Engineer: The target is the IrrE N-terminal-like domain-containing protein from Planctomycetota, and the binder is a nanobody. Both chains are numbered sequentially from their first residue, not by an antibody scheme.

Target sequence: MTTSTSDEFATYLHPFRQLPNLQKRVLFVLKALPPDVQQDFLGDHRFRVELDNYEPGKGWTLFMPTPGPDGGGSRCVVLKPKLDAASEAFAQYVIAHEFAHAFLRNGGWGEITDVEEAADALAATWGFCRPVA

Starting nanobody: QVQLVESGGGLVQAGGSLRLSCGASGTSFIFDKMGWYRQASGKQRELVASILASGRTEYADSVKGRFTISRDNAKNTVYLQMNSLKPEDTAVYYCKALRIYKGRATFYWGQGTQVTVSS

Predicted starting complex, target first:
């Protein structure tokens, strides 16, 4: 058998090479996704995981354009460096929640009336529930 | 056509109990999430409790310890056991379900059932 799923994800991990805790958590979440979700991301060059801090002190991720018609548009997840200092459980939840948004955007918005609830539910199905405070 | 139908509402004295049920018809799939929302007259609809297909639950702070949500995936039914009822629990209770399929999320709502708690 060839390489592990971590080799398949290497392109997504490069932006985090100077933040090894966050890099490990991104990899962990990618490997935990169901195979059909993993293949959906691997087969779509619009899916990217990036690192940026254009809006310090606010949120853990960046605003992204909404999907276009027929599921078009950006599927990029942009994480802030401060997430590296968060707890393992919280960081993994944030990452999975954003991956859930990226996955749902592949189908377009349709009649999604509460996209945050849908993303949380999907991330929870993947094993990443919002930590209790 | 997917339909959610609530039952079990009614009038009850403070301190009493009710059990709400919500059955789904028109589907052969299991919902990713089911839950109960309530809306008191003149107020906004609020989450009461929700439950994932896995059985993981979430409760509003105002009902925690008094209400219990459960589901029977084989019957495609969600239940809300309401104990130690208070007048402020008076509301129309709505069933809500979520299906996620091939990256699409669809929400379904029932028509609601009235719960009235008299002091």
């Amino acid at each position: 058998m060839t390489t592990s799923t971590s080799d398949e994800f290497a392109t997504y991990l490069h932006p985090f090479r100077q933040l090894p805790n966050l890099q490990k958590r991104v990899l962990f979440v990618l490997k935990a996704l169901p195979p059909d979700v993993q293949q959906d991301f691997l087969g779509d060059h619009r899916f990217r995981v990036e690192l940026d801090n254009y809006e310090p002190g606010k949120g853990w991720t960046l605003f992204m354009p909404t999907p276009g018609p027929d599921g078009g548009g950006s599927r990029c997840v942009v994480l802030k460096p401060k997430l590296d200092a968060a707890s393992e459980a919280f960081a993994q939840y944030v990452i999975a929640h954003e991956f859930a948004h990226a996955f749902l955007r592949n189908g377009g918005w349709g009649e999604i009336t509460d996209v945050e609830e849908a993303a949380d539910a999907l991330a929870a199905t993947w094993g990443f529930c919002r930590p209790v405070a | 056509q997917v339909q959610l139908v609530e039952s079990g509402g009614g009038l009850v004295q403070a301190g009493g109990s009710l059990r709400l049920s919500c059955g789904a018809s028109g589907t052969s799939f299991i919902f990713d999430k089911m839950g109960w929302y309530r809306q008191a007259s003149g107020k906004q609809r609020e989450l009461v409790a929700s439950i994932l297909a896995s059985g993981r639950t979430e409760y509003a702070d105002s009902v925690k310890g008094r209400f219990t949500i459960s589901r029977d995936n084989a019957k495609n039914t969600v239940y809300l056991q309401m104990n130690s009822l208070k007048p402020e629990d008076t509301a129309v209770y709505y069933c809500k379900a979520l299906r996620i399929y091939k990256g699409r999320a669809t929400f379904y709502w029932g028509q609601g059932t009235q719960v009235t708690v008299s002091s």

All the structures and outcomes we discuss are computed predictions; none has been measured in an experiment.

The first mutant carries S28T+R56Y, with the starting design as the parent. S28 is in CDR1 and R56 in CDR2. Is S28T+R56Y likely to be harmful to binding?

Analyst: In the parent, S28 has no steady contact with the target, while R56 rests against the target's C129. The prediction is no, likely beneficial, so both substitutions carry forward. T28 still makes no steady contact, and Y56 keeps the one with C129. A plausible reason is that an uncharged aromatic ring suits this patch better than a positive charge, though the two changes are not separated.

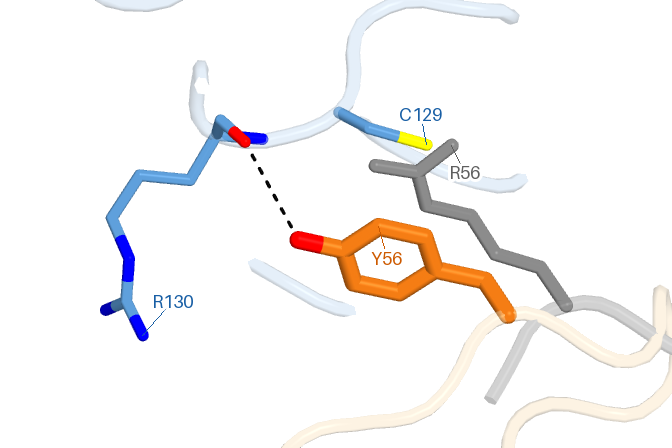
Close-up of R56Y with the target's C129 and R130; the old side chain is gray, the new one orange and the target's residues blue. Only one of the repeated predictions is pictured each time, with dashes for its possible hydrogen bonds; the text goes by what most predictions agree on, which may be fewer bonds.

Engineer: Next is Y56H+F107L, which changes CDR2 and CDR3 together. Is binding better after Y56H+F107L, or not?

Analyst: Y56 sits against the target's C129, and F107 lies against D114, E117 and A118 of the target. Not better: the model expects much worse binding, and the parent stays. The mutant's predicted pose is too uncertain to read new contacts from. Both new side chains are smaller, and leucine also gives up F107's aromatic ring, which may weaken the contact. The pair doesn't show which change matters more.

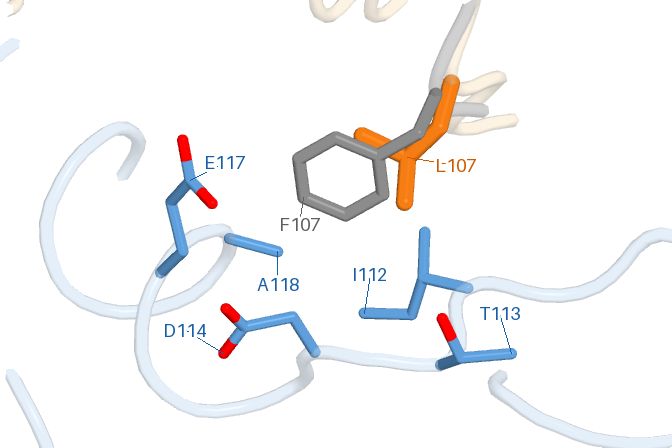
Close-up of F107L, laid onto the earlier design's pose, with the target's I112, T113, D114, E117 and A118.

Engineer: Now A105Y+F107Y, both in CDR3. Claim: this mutant and the parent bind the target about equally. True or false?

Analyst: A105 is a small residue touching the target's I112, and F107 covers D114, E117 and A118. False; the mutant is predicted to bind far worse, so neither substitution is kept. Again there is no trustworthy pose. One likely problem is bulk, since tyrosine is much larger than alanine, but F107Y changes at the same time and could share the blame.

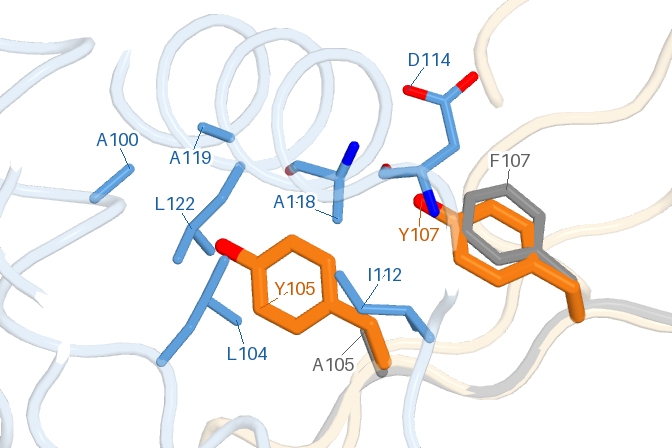
Close-up of A105Y and F107Y, laid onto the earlier design's pose, with target residues including L104, I112, D114, A118 and L122.

Engineer: Next is a single substitution in CDR3, G103Y. Is it likely to be harmful to binding?

Analyst: G103 has no side chain to offer; its backbone hydrogen-bonds to the backbone of the target's R105. The prediction is no, likely beneficial, and G103Y joins the parent. Y103 now hydrogen-bonds to the target's D40 and N106 and lies against D40, F103, N106 and G107. Nearby, the binder's I100 also gains contact with A121. The gain probably comes from a side chain that is both aromatic and able to hydrogen-bond, where before there was none.

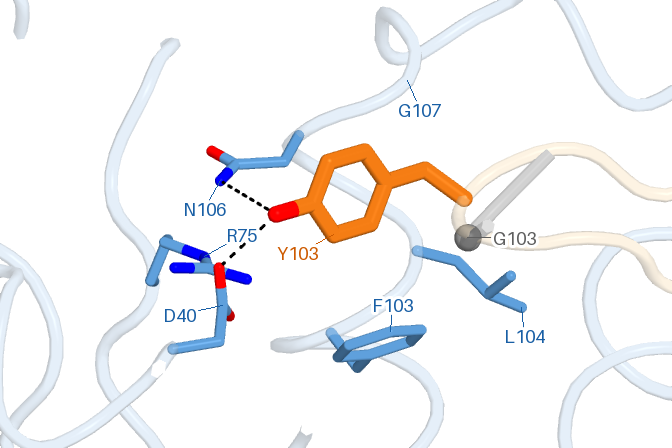
Close-up of G103Y with the target's D40, R75, F103, L104, N106 and G107.

Engineer: With Y103 in the parent, the next mutant is I100V+Y103I. Is binding better after it, or not?

Analyst: I100 touches the target's A121 and L122, and Y103 has the contacts just described. Not better; binding is predicted to be far worse, and the parent is unchanged. No reliable pose comes with the prediction. Isoleucine can't replace tyrosine's side-chain hydrogen bonds, and valine is smaller than isoleucine, so either change could cost something.

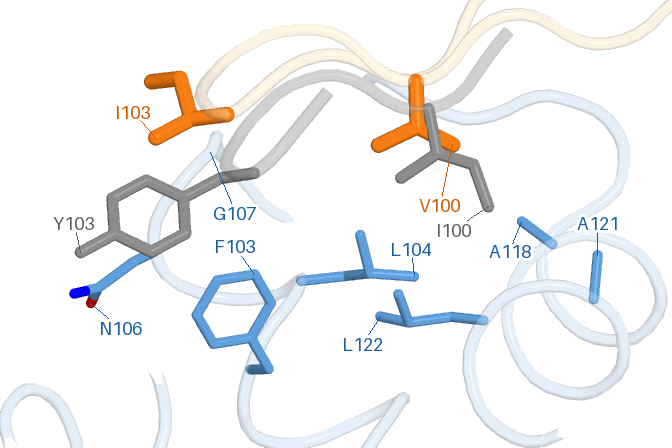
Close-up of Y103I and I100V, laid onto the earlier design's pose, with target residues including F103, N106, G107, A121 and L122.

Engineer: What about K33L+Y103G, in CDR1 and CDR3? Claim: this mutant and the parent bind about equally. True or false?

Analyst: K33 forms a salt bridge with the target's E117, and Y103 spans D40, F103, N106 and G107. False; the mutant is predicted to bind far worse, and the parent stands. The new contacts can't be read with confidence. There is a useful clue, though: Y103G alone would simply restore the previous parent, so K33L probably accounts for much of the drop. Leucine has no charge with which to answer E117.

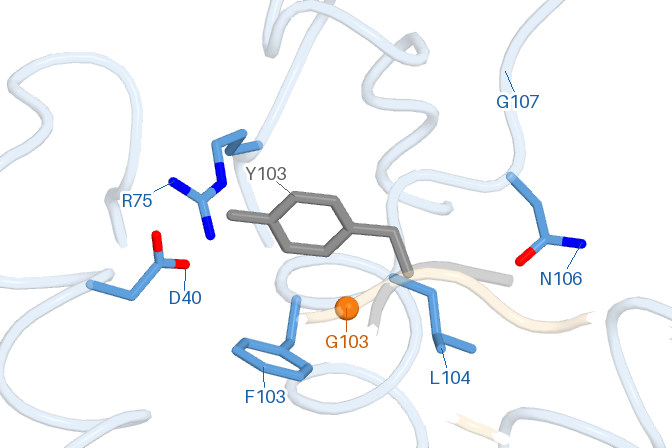
Close-up of Y103G with the target's D40, R75, F103, L104, N106 and G107.

Engineer: Now A105I by itself. Is it likely to be harmful to binding?

Analyst: A105 touches the target's I112. Yes, likely harmful, and by a wide margin, so alanine stays. The pose is too uncertain to show what I105 would touch. Isoleucine is nonpolar like alanine, so its greater size is the likelier problem.

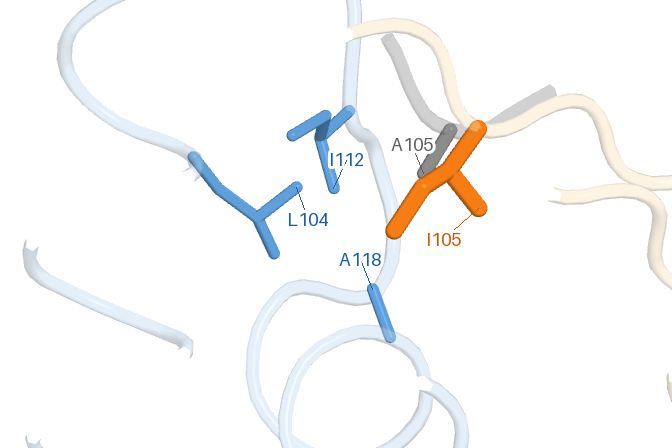
Close-up of A105I with the target's L104, I112 and A118.

Engineer: Next, Y103S, also alone. Is binding better after Y103S, or not?

Analyst: Y103 hydrogen-bonds to the target's D40 and N106 and covers F103 and G107 as well. Not better; it's predicted to be worse, though not by the large margin of the previous mutant. The parent keeps Y103. S103 touches only F103 with its side chain, while its backbone hydrogen-bonds to the backbone of R105, as glycine's did. A105 also loses its contact with I112. Serine is probably too small to replace tyrosine's ring and reach.

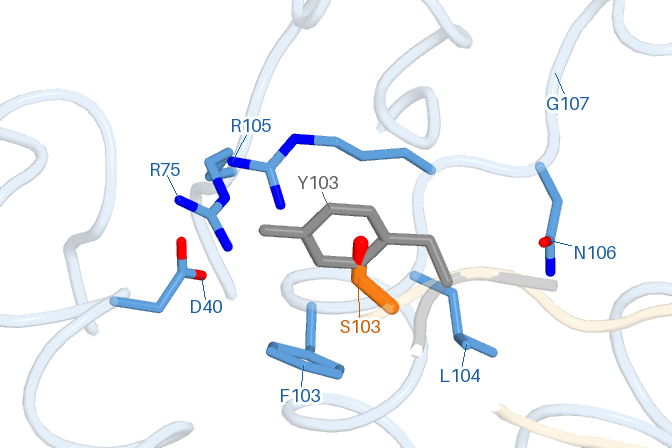
Close-up of Y103S with target residues including D40, F103, R105, N106 and G107.

Engineer: D32G+L52N moves to CDR1 and CDR2. Claim: this mutant and the parent bind about equally. True or false?

Analyst: Both old residues are at the margin of the interface: D32 grazes the target's T125, and L52 grazes A124. False; the mutant is predicted to bind far worse, and neither substitution is retained. No dependable pose is available. Such slight contacts don't explain so large a loss, and the pair doesn't reveal which change drives it.

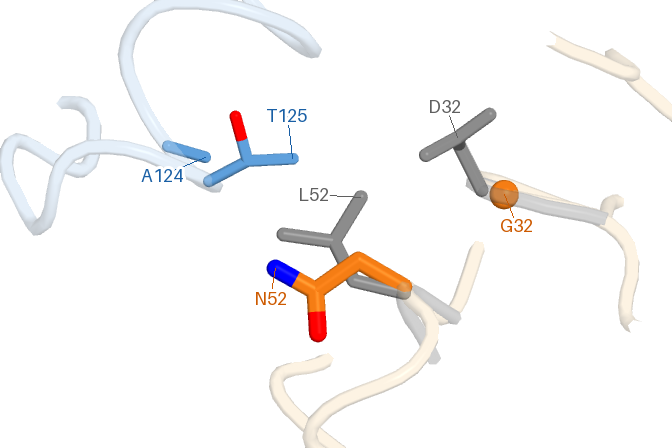
Close-up of L52N and D32G, laid onto the earlier design's pose, with the target's A124 and T125.

Engineer: Next is Y56H+F107Y. Is this pair likely to be harmful to binding?

Analyst: Y56 rests on the target's C129, and F107 on D114, E117 and A118. Yes, likely very harmful, so the parent remains. H56 has no steady contact. Y107 gains a hydrogen bond to the backbone of D114 but no longer touches A118. Elsewhere, K96 loses its salt bridge with D114, and A105 loses I112. The added polar group at 107 may disturb its surroundings more than its hydrogen bond repays, but Y56H may contribute too.

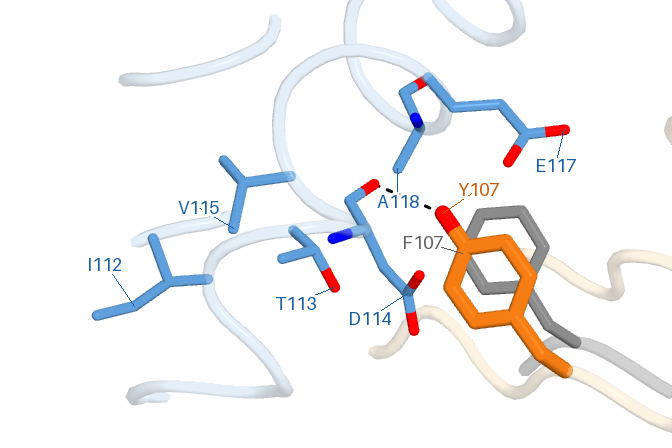
Close-up of F107Y with target residues including I112, D114, E117 and A118.

Engineer: Now D32Y+Y56N. Is binding better after this pair, or not?

Analyst: D32 only skims the target's T125, while Y56 touches C129. Not better; binding is predicted to be far worse, and both residues stay as they are. The model gives no pose firm enough to interpret. Asparagine lacks tyrosine's aromatic ring, which may hurt at 56, but D32Y is not tested separately.

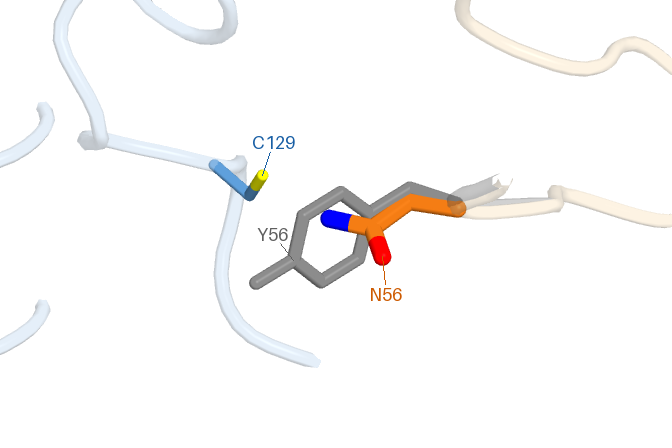
Close-up of Y56N, laid onto the earlier design's pose, with the target's C129.

Engineer: F31L+I100L puts leucine in CDR1 and CDR3. Claim: this mutant and the parent bind about equally. True or false?

Analyst: F31 has no steady contact with the target, and I100 sits against A121 and L122. False; the mutant is predicted to bind better, and both leucines enter the parent. L31 still makes no steady contact, and L100 touches the same two residues as before. The listed contacts therefore don't explain the gain. They show only that leucine at 100 keeps a nonpolar match.

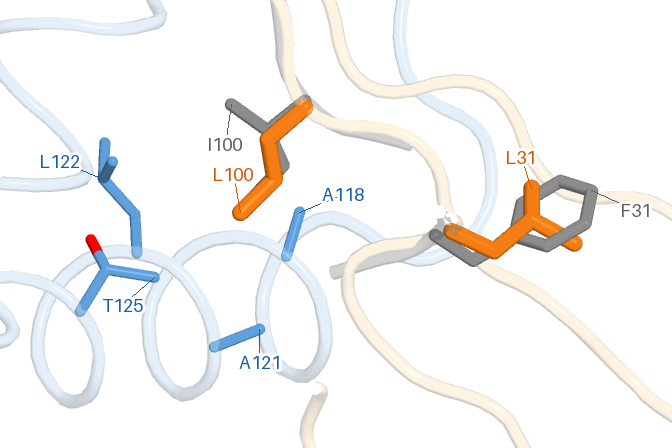
Close-up of I100L and F31L with the target's A118, A121, L122 and T125.

Engineer: Next, K33R+F107L. Is it likely to be harmful to binding?

Analyst: K33 pairs with the target's E117, and F107 covers D114, E117 and A118. Yes, likely harmful, and strongly so; the parent holds. The new pose is not reliable. Arginine keeps the positive charge, so charge loss can't be the reason. The loss of the aromatic ring at 107 is a candidate, but arginine's different size and shape might matter too.

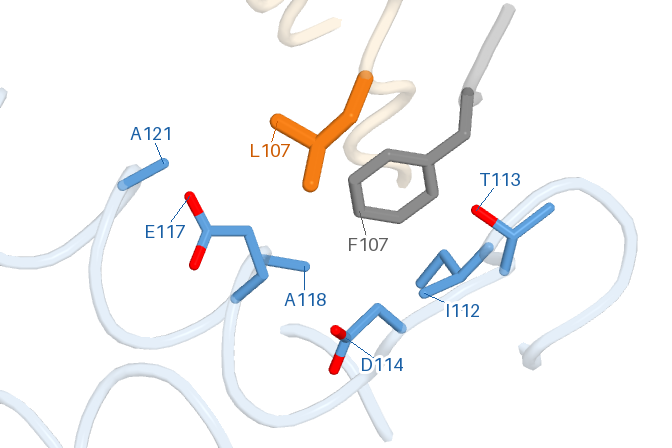
Close-up of F107L with target residues including I112, D114, E117, A118 and A121.

Engineer: Now position 107 alone, with F107V. Is binding better after F107V, or not?

Analyst: F107 still lies against the target's D114, E117 and A118. Not better; it's predicted to be far worse, and phenylalanine stays. V107 makes only faint contact with T113, and K96 loses its salt bridge with D114. Valine is probably too small to cover the surface that phenylalanine's ring covers.

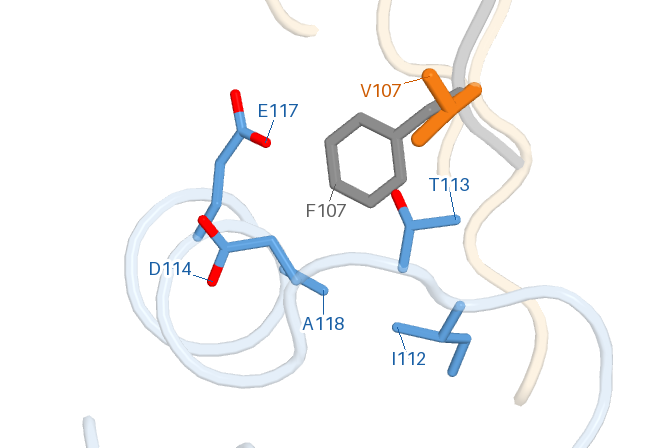
Close-up of F107V with the target's I112, T113, D114, E117 and A118.

Engineer: Y103D+F107E brings in two acids. Claim: this mutant and the parent bind about equally. True or false?

Analyst: Y103 contacts D40, F103, N106 and G107 of the target, and F107 contacts D114, E117 and A118. False; the mutant is predicted to bind far worse and is not adopted. There are new contacts: D103 touches F103 and G107 and hydrogen-bonds to G107's backbone, while E107 touches I112 and T113 and hydrogen-bonds to T113. However, E107 also sits close to the like-charged E117, and K96 loses D114. Negative charge is probably a poor match for this acidic area.

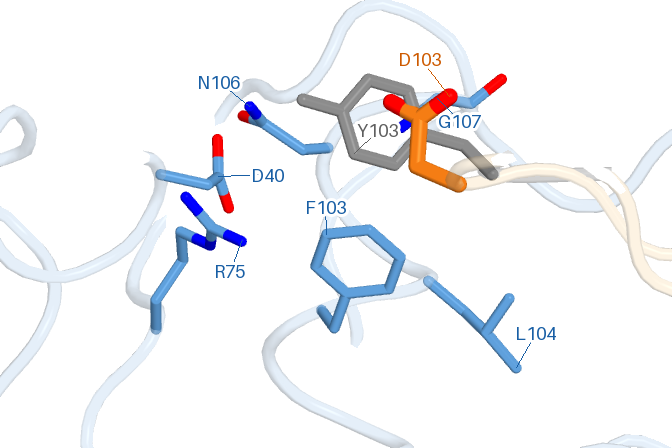
Close-up of Y103D with the target's D40, R75, F103, L104, N106 and G107.

Engineer: And Y103S+F107I? Is it likely to be harmful to binding?

Analyst: The old residues are the same two, with the same contacts. Yes, likely harmful, by a large margin, so the parent is kept. The pose is too unsure to list new contacts. Y103S alone was predicted to be worse by less, which hints that F107I adds to the damage, perhaps because isoleucine lacks an aromatic ring.

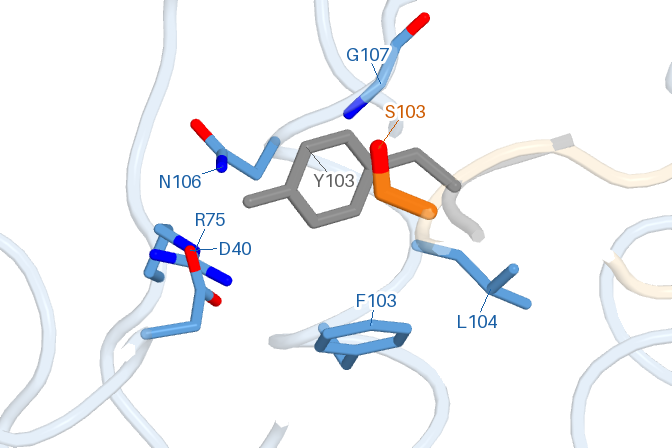
Close-up of Y103S with the target's D40, R75, F103, L104, N106 and G107.

Engineer: Which design is best overall, then?

Analyst: It is the parent carrying S28T, F31L, R56Y, I100L and G103Y. It is predicted to bind far better than the starting design, with moderate confidence in its interface.

Final nanobody: QVQLVESGGGLVQAGGSLRLSCGASGTTFILDKMGWYRQASGKQRELVASILASGYTEYADSVKGRFTISRDNAKNTVYLQMNSLKPEDTAVYYCKALRLYKYRATFYWGQGTQVTVSS

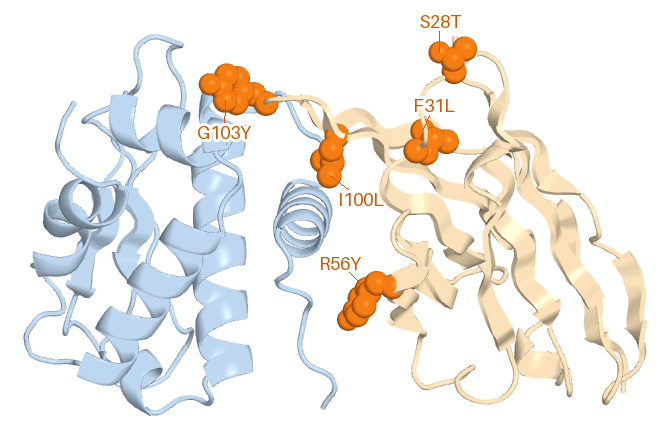
The whole final complex, with the target pale blue, the binder pale orange and the side chains that differ from the start shown as orange spheres.

Engineer: What does this target want from a binder?

Analyst: The predictions favor positive charge facing the target's acidic residues. K33 pairs with E117, and K96 with D114 and E117; Y37 adds a hydrogen bond to E117. Losing the charge at 33 looks costly, while arginine there remains unresolved because it came with F107L.

Position 107 favors phenylalanine. Valine alone is predicted to be far worse, and every pair that replaces F107 also ranks far worse, whether with leucine, isoleucine, tyrosine or glutamate. Position 105 favors a small residue: isoleucine alone looks very harmful, and tyrosine fares badly in a pair.

Position 103 favors tyrosine, which combines an aromatic surface with hydrogen bonds to D40 and N106. Glycine and serine both rank lower, while isoleucine and aspartate were seen only in poor pairs. Position 100 favors a nonpolar side chain against A121 and L122. Leucine and isoleucine both serve, and valine is in doubt.

At 56, tyrosine touches C129 and hydrogen-bonds to R130's backbone, while E58 forms a salt bridge with R130. Histidine and asparagine at 56 appear only in losing pairs, so the case against them is weaker. D32 and L52 are best left alone for now, since pairs that change them rank far worse for reasons the contacts don't show.

Above all, the predictions advise against bulk at 105, shrinking the side chain at 103 or 107, and adding negative charge near D114 and E117.